The target was Regulator of G-protein signaling 1-like, from Octopus; the stretch used may be one domain of the protein.

Target sequence: MANPKSWGQSFEFLIRSEDGVKLFKQYLKSQFCDENLDFWLAVENFRDNVDDDELAKQAGIIVKTYVSKKATRAVNLKAPNRERTVKAVEANAHRNVFDDAQKEIYDFMQRDPYVRFLKSEQYANACA

Starting antibody Fv, VH then VL, each numbered sequentially from its own first residue: VH: EVQLVQSGPELKKPGASVKVSCKASGYDFTNDFINWVRQAPGQGLEWMGWIYVAISKPTYADDFKGRFVFSLDTSVSTAYLQISSLKAEDTAVYYCERVIPGVNWGQGTLVTVSS VL: DIQVTQSPSSLSASVGDRVTITCITSTDIGNELNWYQQKPGKVPKLLISGADYLEPGVPSRFSGSGSGTDFTLTISSLQPEDVATYYCLQLYSVPETFGQGTKVEIK

Predicted starting complex, target first:
Amino acid sequence: MANPKSWGQSFEFLIRSEDGVKLFKQYLKSQFCDENLDFWLAVENFRDNVDDDELAKQAGIIVKTYVSKKATRAVNLKAPNRERTVKAVEANAHRNVFDDAQKEIYDFMQRDPYVRFLKSEQYANACA
Amino acid sequence: EVQLVQSGPELKKPGASVKVSCKASGYDFTNDFINWVRQAPGQGLEWMGWIYVAISKPTYADDFKGRFVFSLDTSVSTAYLQISSLKAEDTAVYYCERVIPGVNWGQGTLVTVSS
Amino acid sequence: DIQVTQSPSSLSASVGDRVTITCITSTDIGNELNWYQQKPGKVPKLLISGADYLEPGVPSRFSGSGSGTDFTLTISSLQPEDVATYYCLQLYSVPETFGQGTKVEIK
């Protein structure tokens, strides 16, 4: 049985829990802002599961979807890191190319929507 | 400074009741959990459950469903553990612990149940 | 319920020795394991959260490692003030489960 209390102790516990991520995503969808979580998860998958010969293609998809100024689901990434990330992908889409962007988005989520999630009815109902 | 201050030691007879208090200060009591942990003499730590302060909702480990009741008085930032129908095997130190954002323990309350 | 098997149950070591305590969980709990220290006659104290995060004020000779099912607490150079019983806690699922404890003594 899931332990939602632990998700309140650490954002790491929330985001590393399958059940925690599912609930957090439901909350973010209700707030119309789940793109940051989806980006974070996409980078996890890119780092851990994408074959070397697919990195350039998959990195391009991530940039088009989440990172570029014209992205369809642009994330809350500051301009300097966005620009560095786009240029790094253009130069060489290595396995760690999104790590700095991912950390910034992690920190954003921990600071802002995570705090609001812990005060939400969704979280309270899960702890009931 | 965050503090959890528990009520003093209790000596009780079997069949009696006890209410242990855990007064919190130095943080936002209303947006947190209070864990309760038991330690019988010479034994390890045993998770009893928690109360989610925001909605006054207790969760109990199976062995603590029934005679053990968690409650709150938010007007004085205090959590309570009440044990009814005390048995000799309830003799233990009872700790309260808060968990968000940092972990702090109360000093413990020894409850002794003896004929 | 997730079982947590902590080993050894007790150990005796000399000052300066490296001490290793392990916790094995019956199922994958990711990194949701905390380590607590309880000195004789004192309340438990959180040393390490999330398997490897050293809590503020805890001496750097303490470290934690592991994920999934196998977790380790290490004291790199045992000191006299480290005499205590050490507990791990899985907090991945309800009920939360403490290990049985490891009593550490000085020879």
């Amino acid at each position: 049985m899931a332990n939602p209390k632990s998700w309140g102790q650490s954002f790491e516990f929330l985001i590393r829990s399958e059940d925690g991520v599912k609930l957090f995503k439901q909350y973010l969808k209700s707030q119309f802002c789940d793109e940051n979580l989806d980006f974070w998860l996409a980078v996890e998958n890119f780092r851990d599961n994408v074959d070397d010969d697919e990195l350039a293609k998959q990195a391009g998809i991530i940039v088009k979807t989440y990172v570029s100024k014209k992205a369809t689901r642009a994330v809350n990434l500051k301009a300097p890191n966005r620009e560095r990330t786009v240029k790094a992908v253009e130069a060489n889409a290595h396995r760690n190319v999104f790590d700095d962007a991912q950390k910034e988005i992690y920190d954003f989520m921990q600071r802002d929507p995570y705090v609001r999630f812990l005060k939400s009815e969704q979280y309270a109902n899960a702890c009931a | 400074e965050v503090q959890l201050v528990q009520s003093g030691p209790e000596l009780k007879k079997p069949g009696a009741s006890v209410k242990v208090s855990c007064k919190a200060s130095g943080y936002d009591f209303t947006n947190d959990f209070i864990n309760w942990v038991r330690q019988a003499p010479g034994q390890g730590l045993e998770w009893m459950g928690w109360i989610y302060v925001a909605i006054s909702k207790p969760t109990y480990a199976d062995d603590f469903k029934g005679r053990f009741v968690f409650s709150l008085d938010t007007s004085v930032s205090t959590a309570y553990l009440q044990i009814s129908s005390l048995k000799a095997e309830d003799t233990a130190v009872y700790y309260c612990e808060r968990v968000i954002p940092g972990v702090n323990w109360g000093q413990g309350t020894l409850v002794t149940v003896s004929s | 319920d997730i079982q947590v098997t902590q080993s050894p149950s007790s150990l005796s070591a000399s000052v300066g020795d490296r001490v290793t305590i392990t916790c094995i969980t019956s199922t994958d709990i990711g990194n949701e394991l905390n380590w607590y220290q309880q000195k004789p006659g004192k309340v438990p104290k959180l040393l390490i959260s999330g398997a490897d995060y050293l809590e503020p004020g805890v001496p750097s000779r303490f470290s934690g490692s592991g994920s999934g099912t196998d977790f380790t607490l290490t004291i790199s150079s045992l000191q006299p003030e480290d005499v205590a019983t050490y507990y791990c806690l899985q907090l991945y699922s309800v009920p939360e489960t403490f290990g049985q404890g490891t009593k550490v003594e000085i020879k």

All structures and binding outcomes in these notes were computed, none measured.

The first variant carried one swap, VL S93V, in CDR-L3. Now, when it comes to S93V, binding to the target is predicted to get better. In the starting design S93 only grazed the target's M1 and N3. V93 settled against M1 instead. Serine is small and polar, while valine is larger and greasy, so the likely reason is that the new side chain gave M1's hydrophobic side chain something to rest on. S93V was carried forward, and the design containing it became the template.

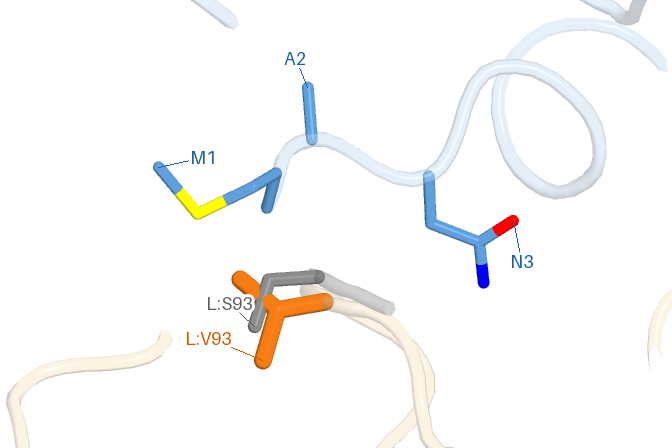
Close-up of VL S93V, with the old side chain in gray, the new one in orange, and the target's M1, A2 and N3 in blue. The close-ups each come from a single predicted structure, whose polar contacts are dashed; the discussion ignores those that don't recur across predictions.

Next came VL L91I, also in CDR-L3. Summary for L91I: a large predicted setback. In the template, L91 did two jobs: its backbone hydrogen-bonded to the target's N3, and its side chain lay against S6 and F13. With I91 the model gave no placement it could stand behind, so the new contacts could not be read. Isoleucine is as greasy as leucine but branches closer to the backbone, and that difference in shape may be what the site disliked. The template stayed as it was, with L91 in place.

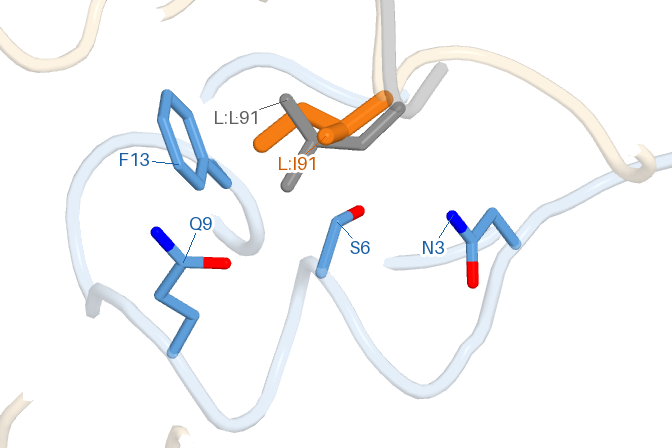
Close-up of VL L91I, with the target's N3, S6, Q9 and F13 drawn.

The same position was then given a polar side chain, VL L91Q. Adding L91Q to the binder is predicted to make binding weaker, though the drop was not as large as the one for L91I. The template's L91 still held N3 through its backbone and covered S6 and F13 with its side chain. Q91 had no trustworthy modelled position, so what it touched is unknown. Glutamine is close to leucine in length but polar, which probably suits the ring of F13 less well. L91 was kept.

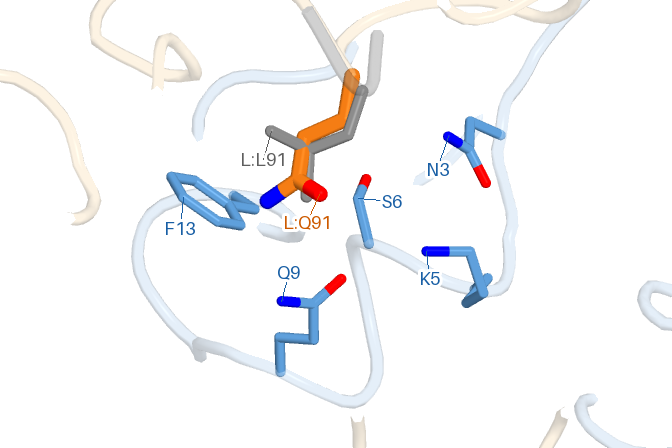
Close-up of VL L91Q, with the target's N3, K5, S6, Q9 and F13 drawn.

The following variant moved to CDR-L1 with VL N31I. Now, when it comes to N31I, binding to the target is predicted to get better. N31 had made only glancing contact with the target's E12 and F13. I31 lay firmly against both, and nearby V94 in VL picked up contact with M1. A plausible reason is that a larger, greasy side chain covered F13 better than the polar asparagine had. N31I joined S93V in the template.

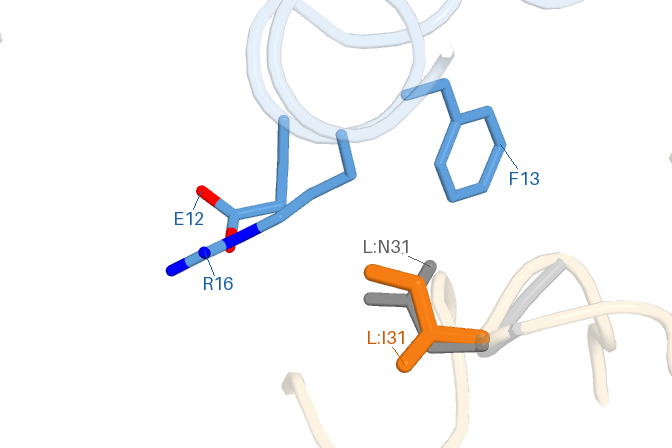
Close-up of VL N31I, with the target's E12, F13 and R16 drawn.

With I31 now present, VL L91I was tried again. Summary for L91I: once more, a large predicted setback. This time the model did place the residue, and I91 kept everything L91 had at its own position: the backbone hydrogen bond to N3 and the contacts with S6 and F13. The losses were elsewhere. VH F33 no longer touched the target's Y123, and VL V94 let go of M1. Contacts at position 91 therefore don't explain the result; the change in side-chain shape may have disturbed the fit around it. The template kept L91.

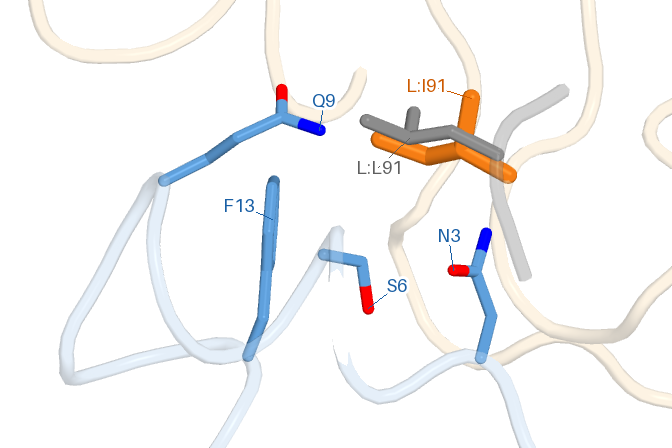
Close-up of VL L91I in the template carrying I31, with the target's N3, S6, Q9 and F13 drawn.

Two VH swaps came together next: Y52P in CDR-H2 and I100F in CDR-H3. Adding Y52P + I100F to the binder is predicted to make binding much weaker. In the template, Y52 lay over the target's A124 and C127, and I100 rested on G8. Neither new residue was placed reliably. Proline is smaller than tyrosine and has no aromatic ring, so lost cover over A124 and C127 is one possible cause; the greater bulk of F100 beside G8 is another. The pair was never split, so the blame can't be assigned. Both swaps were dropped.

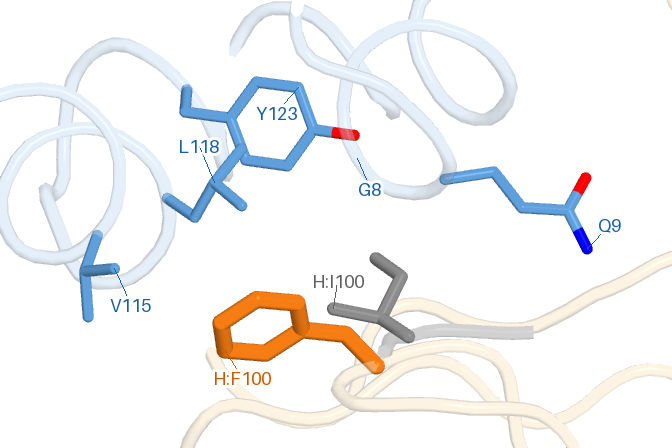
Close-up of VH I100F, with the target's G8, Q9, V115, L118 and Y123 drawn.

The next variant paired VH Y52K in CDR-H2 with VL Y92Q in CDR-L3. Now, when it comes to Y52K + Y92Q, binding to the target is predicted to get much worse. Y52 had covered A124 and C127, while Y92 had only brushed the target's A2 and N3. Again, neither replacement had a dependable modelled position. Both swaps traded an aromatic ring for a flexible polar chain, and at position 52 the lysine also brought a positive charge to a patch formed by two small residues. That may have cost the most, since Y52 had the fuller contacts, but the two effects were not separated. The template was unchanged.

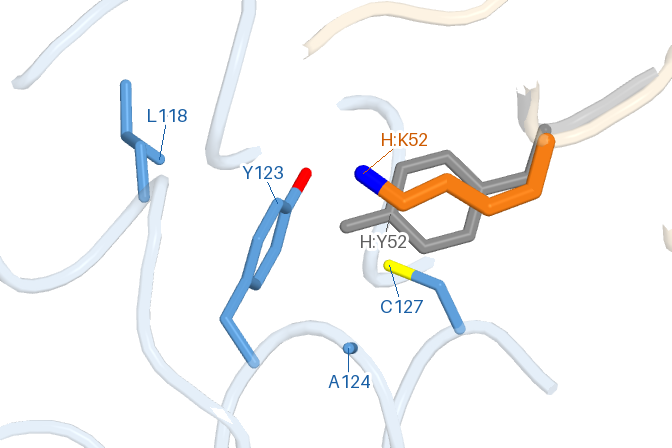
Close-up of VH Y52K, with the target's L118, Y123, A124 and C127 drawn.

Another cross-chain pair followed: VH I55F in CDR-H2 and VL G50I in CDR-L2. Summary for I55F + G50I: a large predicted setback. I55 had rested on the target's A128, near the end of its chain, and G50 had come only lightly near F13. No reliable position emerged for F55 or I50. Both swaps added bulk, and one or both sites may have lacked room for it. Which swap did the harm remained open, and the template went on with I55 and G50.

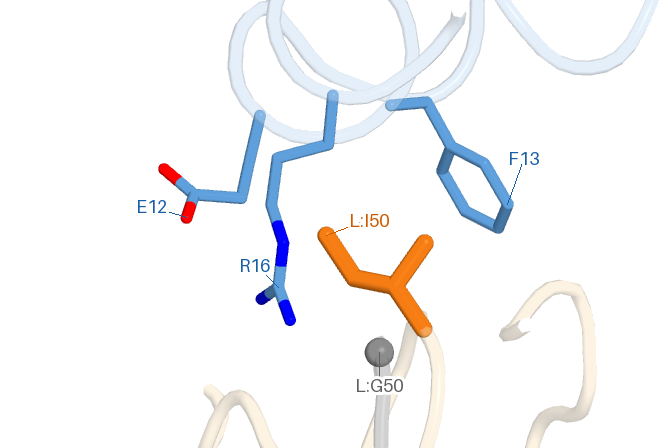
Close-up of VL G50I, with the target's E12, F13 and R16 drawn.

Then came two neighbours in CDR-L3, VL V93E + V94I. Adding V93E + V94I to the binder is predicted to make binding weaker. V93, gained in the first variant, had lain against the target's M1, and E93 still did. V94 had touched M1 and N3 and shared a backbone-to-backbone hydrogen bond with M1. I94 kept that bond and the contact with N3 but lost its side-chain contact with M1. A charged glutamate is a poorer partner for M1's greasy side chain than valine, which may account for part of the drop. The share owed to V94I is unknown. Both valines stayed.

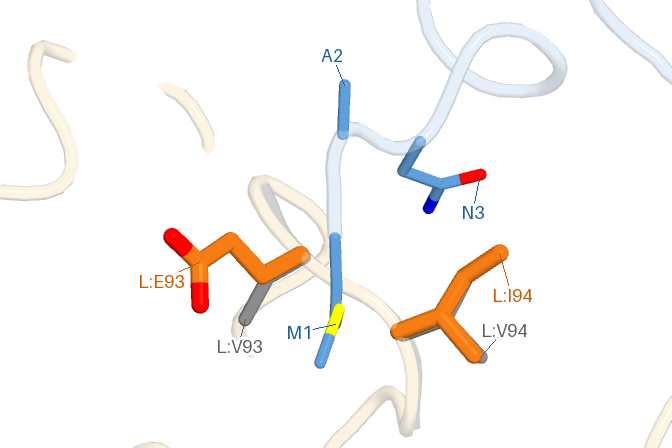
Close-up of VL V93E and V94I, with the target's M1, A2 and N3 drawn.

Position 91 came up again, now as VL L91V + Y92F. Now, when it comes to L91V + Y92F, binding to the target is predicted to get worse. V91 kept the backbone hydrogen bond to N3 and the contacts with S6 and F13. F92, like Y92 before it, made only slight contact around A2 and N3, now reaching M1 as well. The listed contacts therefore don't explain the drop. Valine is smaller than leucine and may have filled the space less well, but Y92F was not tested alone. The template kept L91 and Y92.

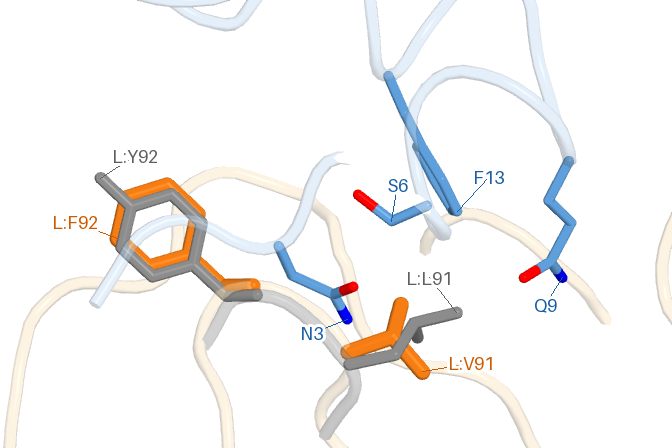
Close-up of VL L91V, with Y92F also in the variant, and the target's N3, S6, Q9 and F13 drawn.

The next variant put a charged side chain at the same place, VL L91R. Summary for L91R: a large predicted setback. The template's L91 had its usual backbone bond to N3 and its cover over S6 and F13. R91 could not be placed with confidence. Arginine is longer than leucine and positively charged, a likely mismatch for a spot where a compact greasy side chain had rested on F13. L91 remained.

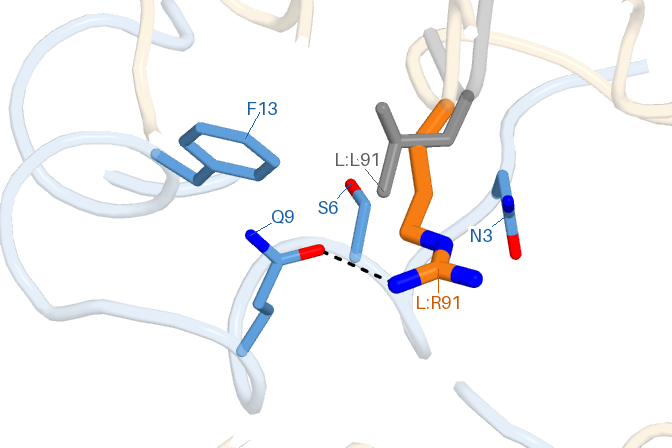
Close-up of VL L91R, with the target's N3, S6, Q9 and F13 drawn.

VL L91I then returned with a partner in CDR-H1, VH N31D. Adding N31D + L91I to the binder is predicted to make binding much weaker. I91 again held N3 through its backbone and touched S6 and F13. VH N31 had skimmed the target's L118 and K119, and D31 had no lasting contact at all. VL V94 also lost M1. L91I had already done badly alone, so it probably accounts for much of the drop; what N31D added can't be told. Neither swap was kept.

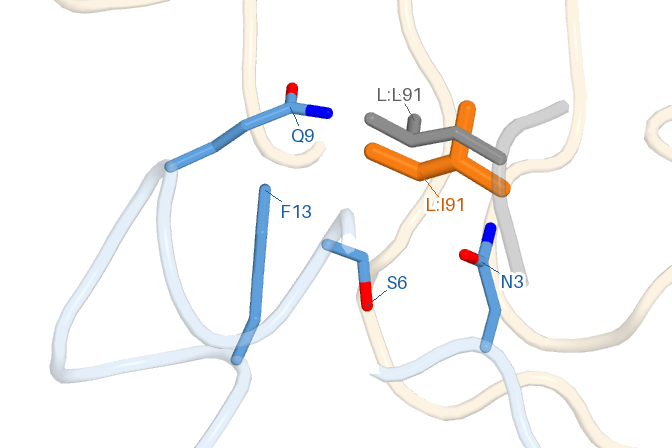
Close-up of VL L91I, with VH N31D also in the variant, and the target's N3, S6, Q9 and F13 drawn.

The next pair was VH A54R in CDR-H2 and VL G30D in CDR-L1. Now, when it comes to A54R + G30D, binding to the target is predicted to get better. Neither A54 nor G30 had held any lasting contact. R54 formed a salt bridge with the target's E121, hydrogen-bonded to the backbone of K119 and lay against A124. D30 formed a salt bridge with R16. Some contacts thinned elsewhere: VH W50 lost N3, VL I31 lost E12 and VL V94 lost M1. Opposite charges meeting at two places are the likely reason for the gain, though the share of each is unknown. Both swaps entered the template.

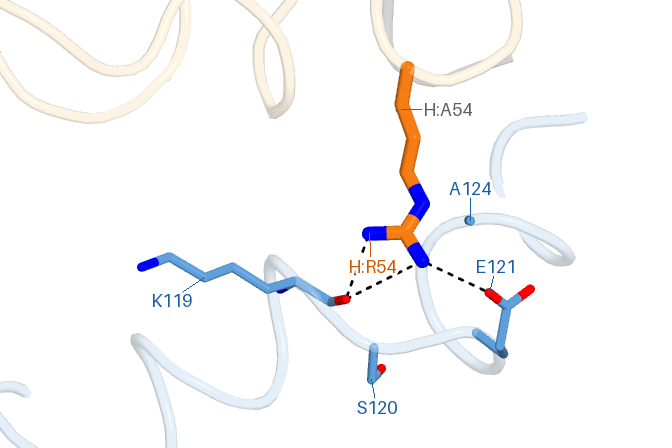
Close-up of VH A54R, with the target's K119, S120, E121 and A124 drawn.

One more pair was modelled, VH P101L in CDR-H3 and VL E32F in CDR-L1. Summary for P101L + E32F: a predicted improvement. P101 had made no lasting contact. L101 reached Y114, V115 and L118 and shared a backbone-to-backbone hydrogen bond with G8. E32 had hydrogen-bonded to S6 and touched F13; F32 gave up that bond but lay across S6, F13 and R16. VH N31 also gained a hydrogen bond to the backbone of L118, and VH I100 reached Y123. Wider greasy and aromatic cover probably outweighed the lost bond, but the two swaps were not separated. Both were kept.

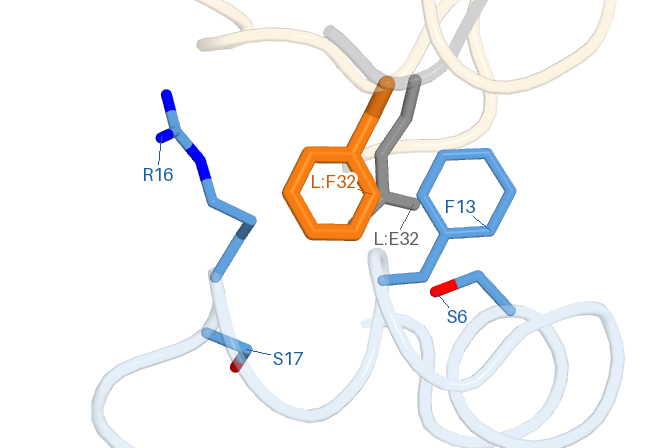
Close-up of VL E32F, with the target's S6, F13, R16 and S17 drawn.

That template was the best design overall, predicted to bind far better than the starting one. It carried VL S93V, N31I, G30D and E32F with VH A54R and P101L.

Best design, VH then VL: VH: EVQLVQSGPELKKPGASVKVSCKASGYDFTNDFINWVRQAPGQGLEWMGWIYVRISKPTYADDFKGRFVFSLDTSVSTAYLQISSLKAEDTAVYYCERVILGVNWGQGTLVTVSS VL: DIQVTQSPSSLSASVGDRVTITCITSTDIDIFLNWYQQKPGKVPKLLISGADYLEPGVPSRFSGSGSGTDFTLTISSLQPEDVATYYCLQLYVVPETFGQGTKVEIK

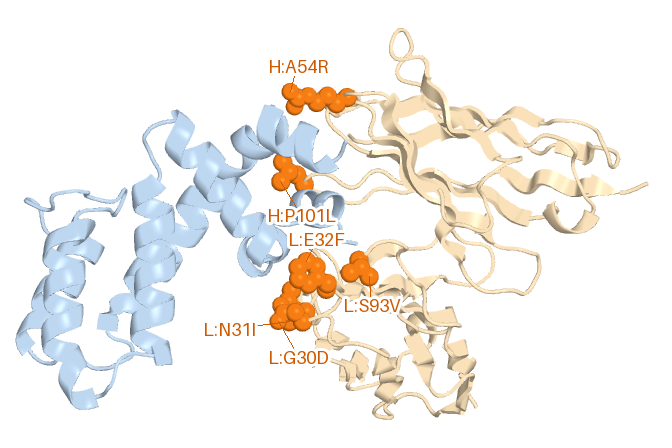
The whole final complex, with the target in pale blue, the binder in pale orange, and the side chains that differ from the start shown as orange spheres.

Taken together, the predictions favor a binder that covers this target's greasy patches closely and meets its charges with opposite ones. In VL, position 91 is the clearest lesson: leucine was favored over isoleucine, glutamine, arginine and, in a pair, valine. Keeping the same contacts did not rescue isoleucine or valine, so both greasiness and exact shape seem to matter. Position 93 wants a modest greasy side chain against M1; glutamate there came with a loss, though alongside V94I. Position 31 favors isoleucine over asparagine, beside F13. Phenylalanine at 32 and aspartate at 30, facing R16, both arrived in winning pairs, so their separate worth is less certain.

In VH, arginine at 54 suits E121 and the nearby backbone, and leucine at 101 suits the patch of Y114, V115 and L118, with the same caution about pairs. Y52, I55 and I100 are best left alone for now: every variant that changed one of them did much worse, but always with a second swap. N31 is also worth keeping, since its side chain holds the backbone of L118 in the final model. F33, W50, K57 and V99 in VH and E96 in VL also line the interface, with E96 forming a salt bridge to K5, but none of them was varied.

What to avoid, on these predictions, is a polar, charged or differently branched side chain at VL 91. Extra bulk at VH 55 or VL 50, and the loss of the aromatic ring at VH 52, are risks still to be tested one at a time.